Fitting an antibody to the ribonuclease P protein component

An arginine on a loop, right beside a second arginine, is the most distinctive residue of this site on the ribonuclease P protein component from Lentisphaerota. The site also includes lysines in loops and helices, and strands bearing valine, leucine and isoleucine.

The target sequence: MDKSCSKIGKELLQYGDASKKINCFFRLKSEFDFVKNNSVKHVSKSMIILFADSEKEHLKIGIICGRKFCNKAVVRNRVRRIIKESFRLLWNNIKPAKLLIIPRRGAECLKTQDIQRELISTLKRMNLWKEEQTL

The starting antibody Fv: VH: EVQLQQSGPELVKPGASVKMSCKASGYDFYYDYFHWVKQKPGQGLEWIGYIDEYDGETKYNEKFKGKATLTSDKSSSTAYMELSSLASEDSAVYYCARDEIEGVLHYWGQGTLVTVSA VL: NIMMTQSPSSLAVSAGEKVTMSCKSSQSLFDDDTFIDLLAWYQQKPGQSPKLLIYWASTRASGVPDRFTGSGSGTDFTLTISSVQAEDLAVYYCHQYEDGPTFGGGTKLEIK

Computed backbone of the complex, before any changes:
């Protein structure tokens, strides 16, 4: 039974072996606080990415998308979803890291494809992009 | 790095208007707000309002509605504030600032001194 | 409007001493969905523009020395300078940006 992050109805992304159950998203305040206080900030058009080195050998992310970004929960949930989907599609191309993603004004008008292109460009500038997946 | 360059000091008479500018440079993005902040000599900071660089949308502190008018020119990355019907209580340094994380004033201009005197 | 109260209004200490100053808001600034307090601290040295020190109550802005620590949550916040330097002479302002941004009255730090 495979319960990976890529399965329908789960918000967890699995990094590495698909048969392992790994929590790919921050859930705890302490996880958010660590990155908030130990990161380097990178700014792109539609998002801010806080990067901290990972002592574990996998990528883990959090999304900061609160009422200050938008008062409408439906919009916030959509933006979270398109960011999560973009990371899911790119997961094997991203080096191990702890990332906090903060959407900027205008992100609500974008689709997964738009976020994906911007994310690839930004991760390359951060030296977090794997140009070639292991075959 | 983002830099904000404000227009020079203004000496004006009561009842007049003044328009000051804030030019931003050193960034590739248009979605941040220009904020304006008042500081009377020896006093604290008071938020005036913001303008969205991209679409010109504004929000004002209720205290400054009718006093301050915010505009922008996206092509030159310049924000403007006009103060009308100047009185002695309008004498202050006026700062522009830009957020990056919404509401957090990451970058500040050097300030524009406005002196209202007869 | 959310009122921000800073204390003390001023203080004087010797270089190397620890300094703590308080900021209190009339409403909670904590967002349960994001685990963020919508509070920032600014430093304004004599004759200069304000400079961002801390945002999200505890996150240092780029280039801010480790001796500056923001703490607290909800309505009660603290800025601590663990070993005051001569260049820390300034007025320190807290700032809420939850709704209709407002600044505290400031705490003036003097070095004896």
């Amino acid at each position: 039974m495979d319960k990976s992050c890529s399965k329908i109805g789960k918000e967890l992304l699995q990094y590495g072996d698909a048969s392992k159950k790994i929590n790919c998203f921050f859930r705890l305040k302490s996880e958010f606080d660590f990155v908030k206080n130990n990161s380097v900030k990178h700014v792109s058009k539609s998002m801010i990415i806080l990067f901290a080195d990972s002592e574990k050998e996998h990528l883990k992310i959090g999304i900061i998308c609160g009422r200050k970004f938008c008062n409408k929960a439906v919009v916030r949930n959509r933006v979270r979803r398109i960011i999560k989907e973009s990371f899911r599609l790119l997961w094997n191309n991203i080096k191990p890291a702890k990332l906090l993603i903060i959407p900027r004004r205008g992100a609500e008008c974008l689709k997964t494809q738009d976020i994906q292109r911007e994310l690839i460009s930004t991760l390359k500038r951060m030296n977090l992009w794997k140009e070639e997946q292991t075959l | 790095e983002v830099q904000l360059q404000q227009s020079g000091p203004e000496l004006v008479k009561p009842g007049a208007s003044v328009k000051m500018s804030c030019k931003a440079s050193g960034y590739d993005f248009y979605y941040d707000y220009f904020h304006w902040v008042k500081q009377k000599p020896g006093q604290g900071l008071e938020w005036i309002g913001y303008i969205d660089e991209y679409d010109g949308e504004t929000k004002y502190n209720e205290k400054f509605k009718g006093k301050a008018t915010l505009t922008s020119d996206k092509s030159s990355s310049t924000a403007y504030m006009e103060l009308s019907s100047l009185a002695s209580e309008d004498s202050a340094v006026y700062y522009c600032a830009r957020d990056e994380i919404e509401g957090v004033l990451h970058y500040w201009g050097q300030g524009t001194l406005v002196t209202v005197s007869a | 409007n959310i009122m921000m109260t800073q204390s003390p209004s001023s203080l004087a200490v010797s270089a190397g001493e620890k300094v703590t100053m308080s900021c209190k808001s009339s409403q909670s600034l904590f967002d349960d969905d994001t685990f963020i307090d919508l509070l920032a601290w600014y430093q304004q040295k004599p004759g200069q523009s304000p400079k961002l020190l801390i945002y999200w109550a505890s996150t240092r802005a780029s280039g801010v020395p480790d001796r500056f620590t923001g703490s607290g949550s909800g309505t009660d916040f603290t800025l601590t300078i663990s070993s005051v330097q001569a260049e820390d002479l300034a007025v320190y302002y807290c700032h809420q940006y939850e709704d209709g941004p407002t600044f505290g009255g400031g705490t003036k730090l003097e070095i004896k």

Everything said here about structure and binding comes from computed predictions rather than measurements. Antibody residues are marked HC or LC for heavy or light chain, and unmarked residues belong to the target. Numbering runs sequentially along each chain. Each mutant is made from, and compared with, the best design so far, called the baseline.

The first change is LC Asp31→Glu in CDR-L1. The starting design has no reliable pose, so the aspartate's contacts are unknown. Here is what the change does: it raises predicted affinity, and the mutant becomes the baseline. The glutamate rests against Gly66 and hydrogen-bonds to the backbone of Arg67. Its extra methylene probably brings the carboxylate within reach of this target loop.

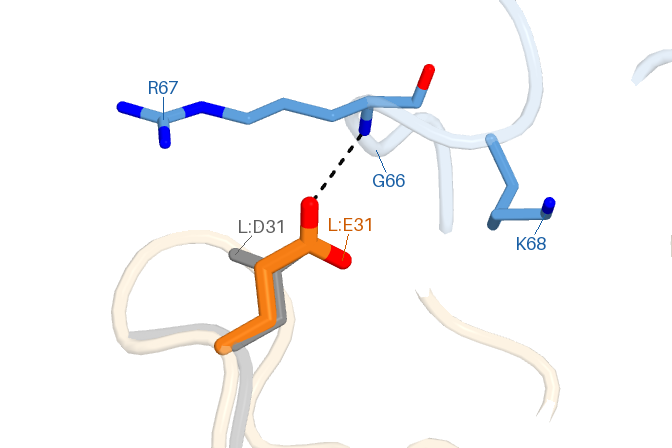
LC Asp31→Glu beside Gly66, Arg67 and Lys68, with the old side chain gray, the new one orange and the target's residues blue. Dashes in these pictures mark polar contacts in a single prediction; the description keeps to bonds found in a majority of the models.

Next comes HC Tyr31→Val + HC Glu100→Lys. The CDR-H1 tyrosine lies against Lys45, Arg105 and Gly106, with a backbone hydrogen bond to Arg105. The CDR-H3 glutamate forms a salt bridge with Lys41 and touches Val43. Once these changes are made, predicted binding is far looser, and no dependable pose remains. A lysine facing Lys41 may be repelled, but the lost aromatic ring could also be responsible.

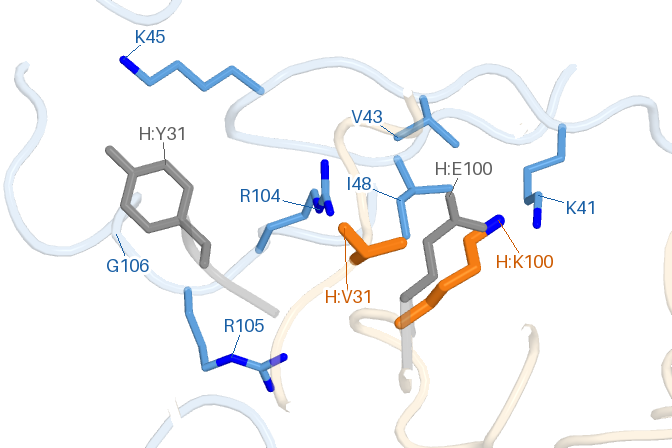
HC Tyr31→Val + HC Glu100→Lys laid onto the earlier pose, near Lys41, Val43, Lys45 and Arg105.

HC His106→Tyr replaces a CDR-H3 residue that only grazes Lys41. What it does, basically, is leave predicted binding about as it was. The tyrosine packs against Lys41, while HC Phe29 loses contact with Arg104 and HC Glu100 with Val43. The gain and losses may cancel, and the histidine stays.

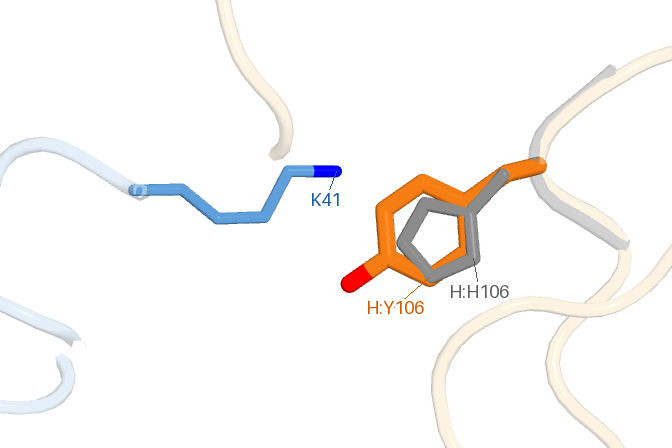
HC His106→Tyr beside Lys41.

HC Glu100→Phe + LC Thr34→Phe alters the glutamate that meets Lys41 and Val43, along with a CDR-L1 threonine resting on Ile64. This form is predicted to grip the target far less tightly. It has no trustworthy pose. A lost salt bridge and crowding by either ring are plausible causes that this mutant cannot separate.

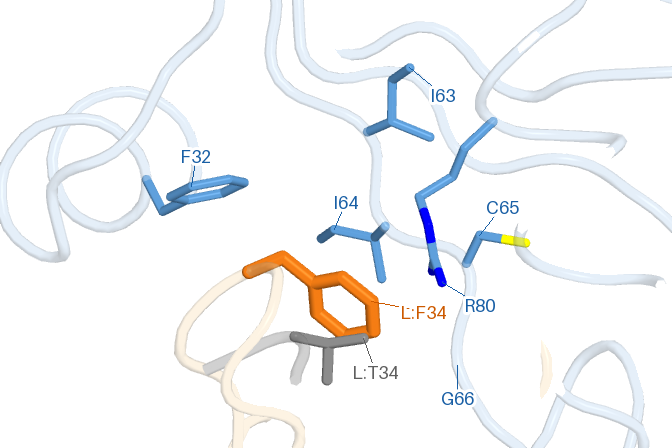
LC Thr34→Phe with Phe32, Ile64, Cys65, Gly66 and Arg80.

HC Asp32→Met removes a CDR-H1 carboxylate paired with Arg104 and Arg105. Relative to the baseline, computed binding is essentially unchanged. Methionine merely brushes Arg104, and HC Glu100 loses its contact with Val43. Other acidic residues nearby may make this charge dispensable, but the aspartate is kept.

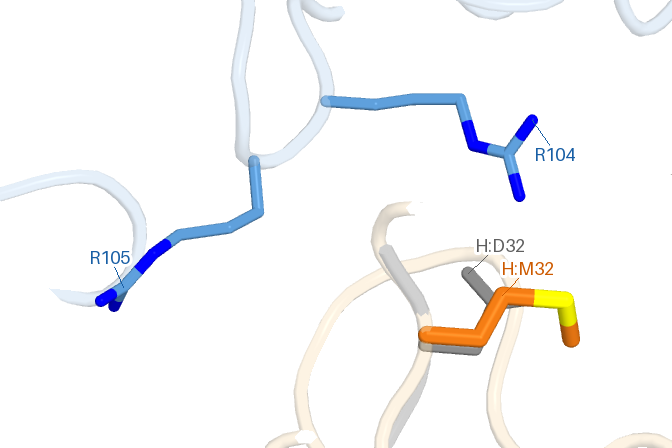
HC Asp32→Met beside Arg104 and Arg105.

In HC Tyr33→Glu + LC Thr34→Val, the outgoing CDR-H1 tyrosine leans on Arg105 and the threonine on Ile64. Here the pair raises predicted affinity, and both changes enter the baseline. The glutamate still packs against Arg105 and adds a salt bridge. The valine, shaped like threonine but nonpolar, touches Gly66 as well as Ile64. Elsewhere, LC Glu31 gains packing against Arg67, while LC Thr59 lets go of Lys36. Charge pairing, a better nonpolar fit or both could explain the gain.

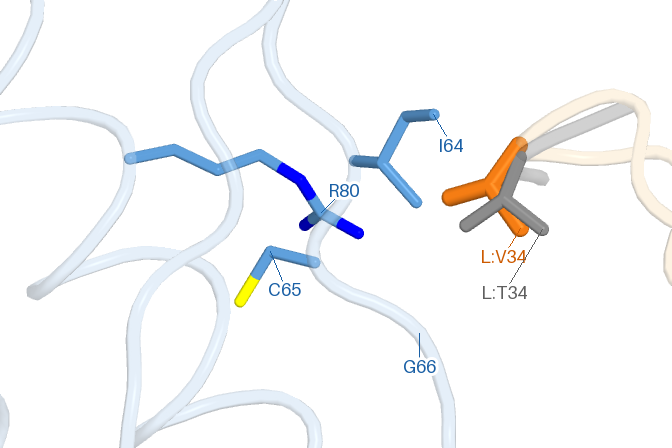
LC Thr34→Val with Ile64, Cys65, Gly66 and Arg80.

LC Leu38→Tyr changes a CDR-L1 residue lying against Lys68. Once the tyrosine is in place, the antibody is predicted to bind far more tightly, and this becomes the baseline. The tyrosine meets the same lysine, and LC Val34 now reaches Cys65. An aromatic face may cradle the long, positively charged side chain better than leucine does, though the contacts alone hardly explain so large a gain.

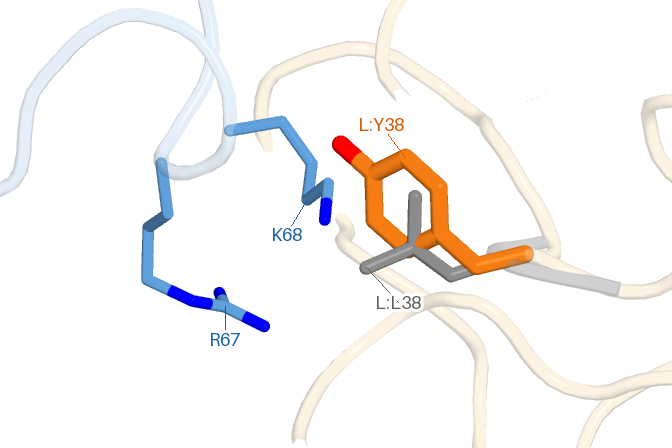
LC Leu38→Tyr beside Arg67 and Lys68.

HC Glu57→Ala trims a CDR-H2 side chain that forms a salt bridge with Arg105. What this does is leave modelled binding much as before, so the baseline stands. Alanine makes no lasting contact. Arg105 also pairs with HC Asp52 and HC Asp55, which probably cushions the loss.

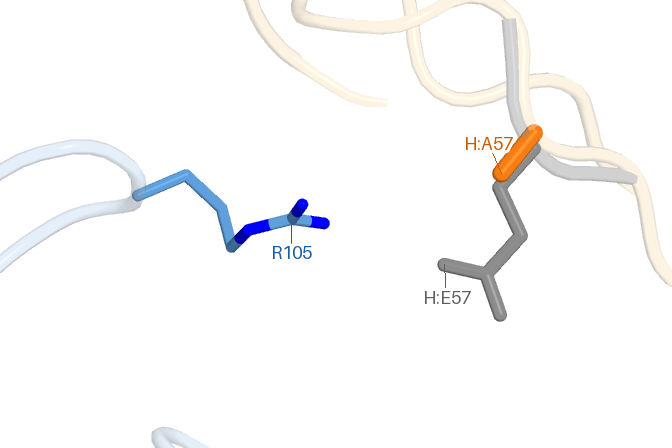
HC Glu57→Ala beside Arg105.

Now take HC Glu100→Asp + LC Tyr38→Thr. The glutamate pairs with Lys41 and has a backbone hydrogen bond to Arg104, while the tyrosine lies against Lys68. This form is expected to grip much less tightly. Aspartate keeps the salt bridge and touches Ile48 but lacks the hydrogen bond, and threonine has no steady partner. HC Ile101 gains contact with Ile48 and LC Asp33 pairs with Arg80, while LC Thr59 loses its hydrogen bond to Asn37. Given the earlier result at LC position 38, losing the ring is the likelier cause, although the shorter acid may contribute.

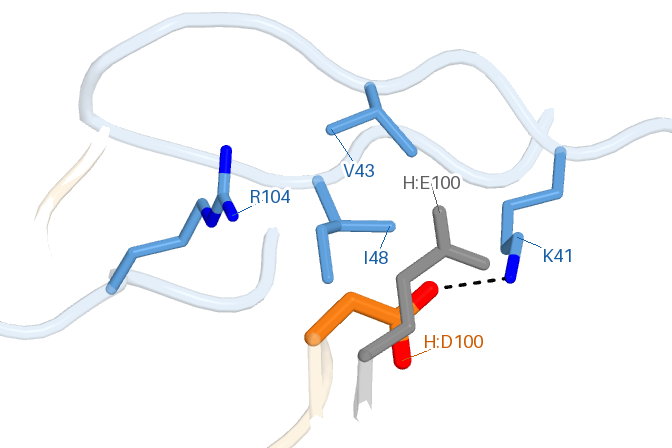
HC Glu100→Asp with Lys41, Val43, Ile48 and Arg104.

LC Tyr97→Trp enlarges a CDR-L3 residue that makes a backbone hydrogen bond to Lys68. Relative to the baseline, predicted binding holds about level, and the change is not kept. The bond persists, presumably because it does not need a particular side chain. New contacts, from HC Ile101 to Ile48, LC Ser58 to Asn37 and LC Glu98 to Lys68, bring no clear benefit.

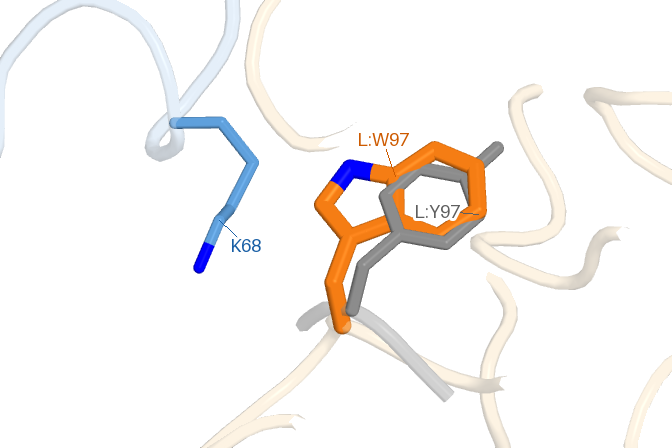
LC Tyr97→Trp beside Lys68.

HC Tyr30→Val removes a CDR-H1 ring that lies across Val43, Ser44 and Lys45. Here the change keeps predicted affinity about the same, and the baseline stays. Valine finds no stable contact, but HC Tyr31 settles against Lys45 and may compensate.

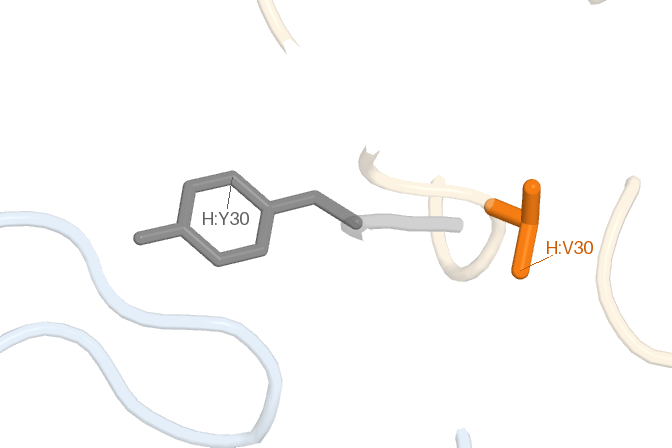
HC Tyr30→Val, with the old binder laid onto the new pose and no target residue near enough to draw.

LC Ser58→Asn + LC Tyr97→Glu changes a CDR-L2 serine that skims Asn37 and the tyrosine with the backbone bond to Lys68. With both in place, the antibody is predicted to bind far more loosely. Asparagine lightly touches Lys36 and Asn37, glutamate keeps the backbone bond, and LC Thr59 loses its hydrogen bond to Asn37. These small shifts do not readily explain the drop. A ring at LC position 97 may support the antibody's loops, but neither change is tested alone.

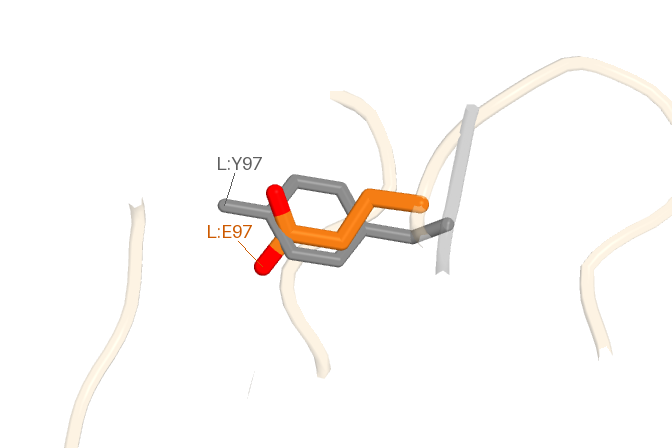
LC Tyr97→Glu, with no target residue close enough to appear.

LC Ser58→Gly strips the side chain from that same serine beside Asn37. What it does, basically, is leave computed binding where it was, and it is not carried forward. Glycine still skims Asn37, and HC Phe29 gains contact with Val43. The serine hydroxyl seems to contribute little.

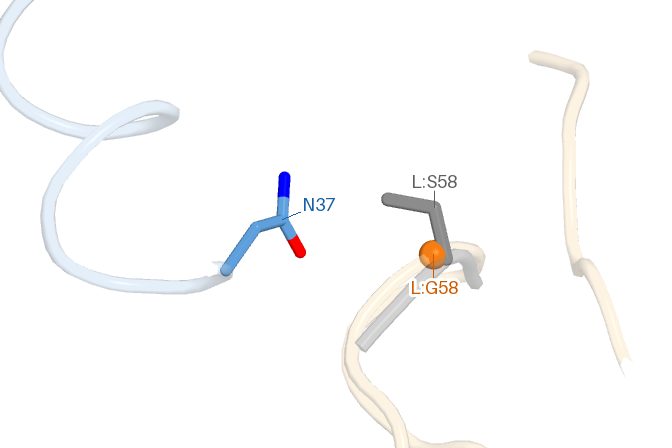
LC Ser58→Gly beside Asn37.

HC Tyr30→Thr puts a small polar residue in place of the ring on Val43, Ser44 and Lys45. The threonine form is predicted to grip about as tightly, leaving the baseline in place. Threonine makes no persistent contact, while HC Phe29 meets Val43. As with valine, a neighbour may cover for the missing ring.

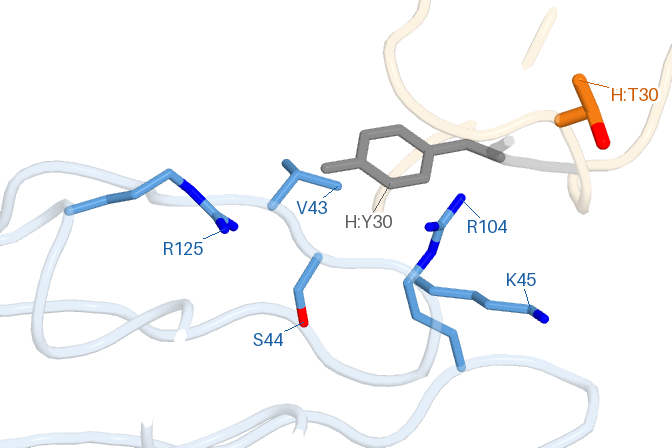
HC Tyr30→Thr with Val43, Ser44, Lys45 and Arg104.

HC Ile101→Val shortens a CDR-H3 residue in glancing contact with Lys41, Ile48 and Ile102. Relative to the baseline, modelled binding remains about the same, and isoleucine stays. Valine still brushes Lys41 and Ile48, so the missing methyl group probably does little work.

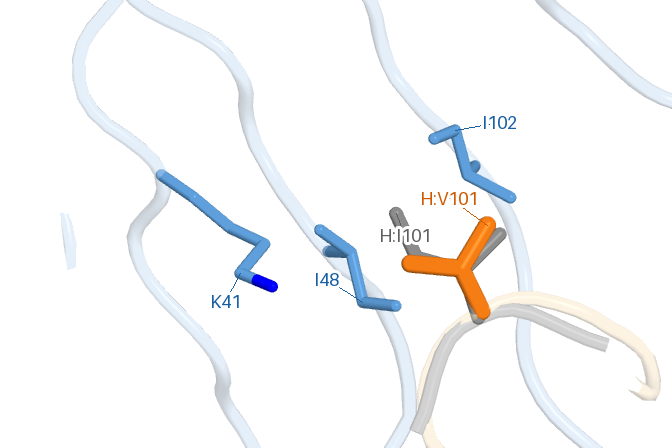
HC Ile101→Val with Lys41, Ile48 and Ile102.

The best design overall carries LC Asp31→Glu + HC Tyr33→Glu + LC Thr34→Val + LC Leu38→Tyr. It is predicted to bind far better than the start, and its interface is modelled with confidence.

Its sequence: VH: EVQLQQSGPELVKPGASVKMSCKASGYDFYYDEFHWVKQKPGQGLEWIGYIDEYDGETKYNEKFKGKATLTSDKSSSTAYMELSSLASEDSAVYYCARDEIEGVLHYWGQGTLVTVSA VL: NIMMTQSPSSLAVSAGEKVTMSCKSSQSLFEDDVFIDYLAWYQQKPGQSPKLLIYWASTRASGVPDRFTGSGSGTDFTLTISSVQAEDLAVYYCHQYEDGPTFGGGTKLEIK

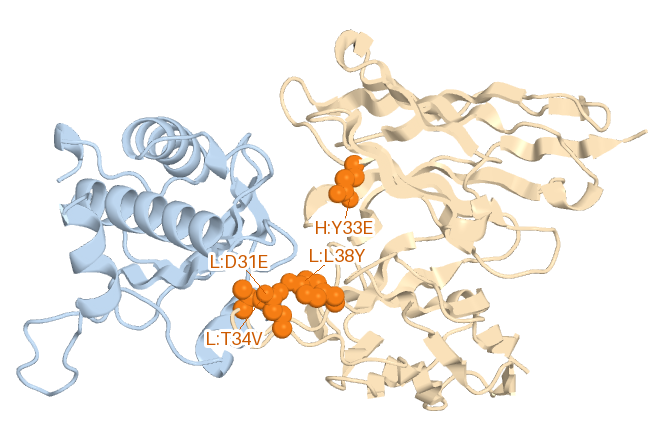
The whole final complex, with the target pale blue, the binder pale orange and the side chains that differ from the start as orange spheres.

Against this target, the predictions favor a close fit between CDR-L1 and the stretch from Ile64 to Lys68. The clearest preferences are glutamate at LC position 31, reaching Arg67, and tyrosine at LC position 38, against Lys68. A compact nonpolar residue at LC position 34 and an acid at HC position 33 are favored as a pair. LC Phe35, LC Ile36 and LC Trp56 cover nonpolar surface that includes Phe32, Leu50 and Ile64, though their roles are untested.

The predictions also favor acidic partners for Lys41, Arg104 and Arg105, although HC Asp32 or HC Glu57 can be spared singly, as can the ring of HC Tyr30. They advise caution over replacing HC Glu100 or HC Tyr31, putting a bulky ring at LC position 34, losing the rings at LC positions 38 and 97, or placing asparagine at LC position 58. Each of these warnings comes from a double mutant, so the individual costs remain uncertain.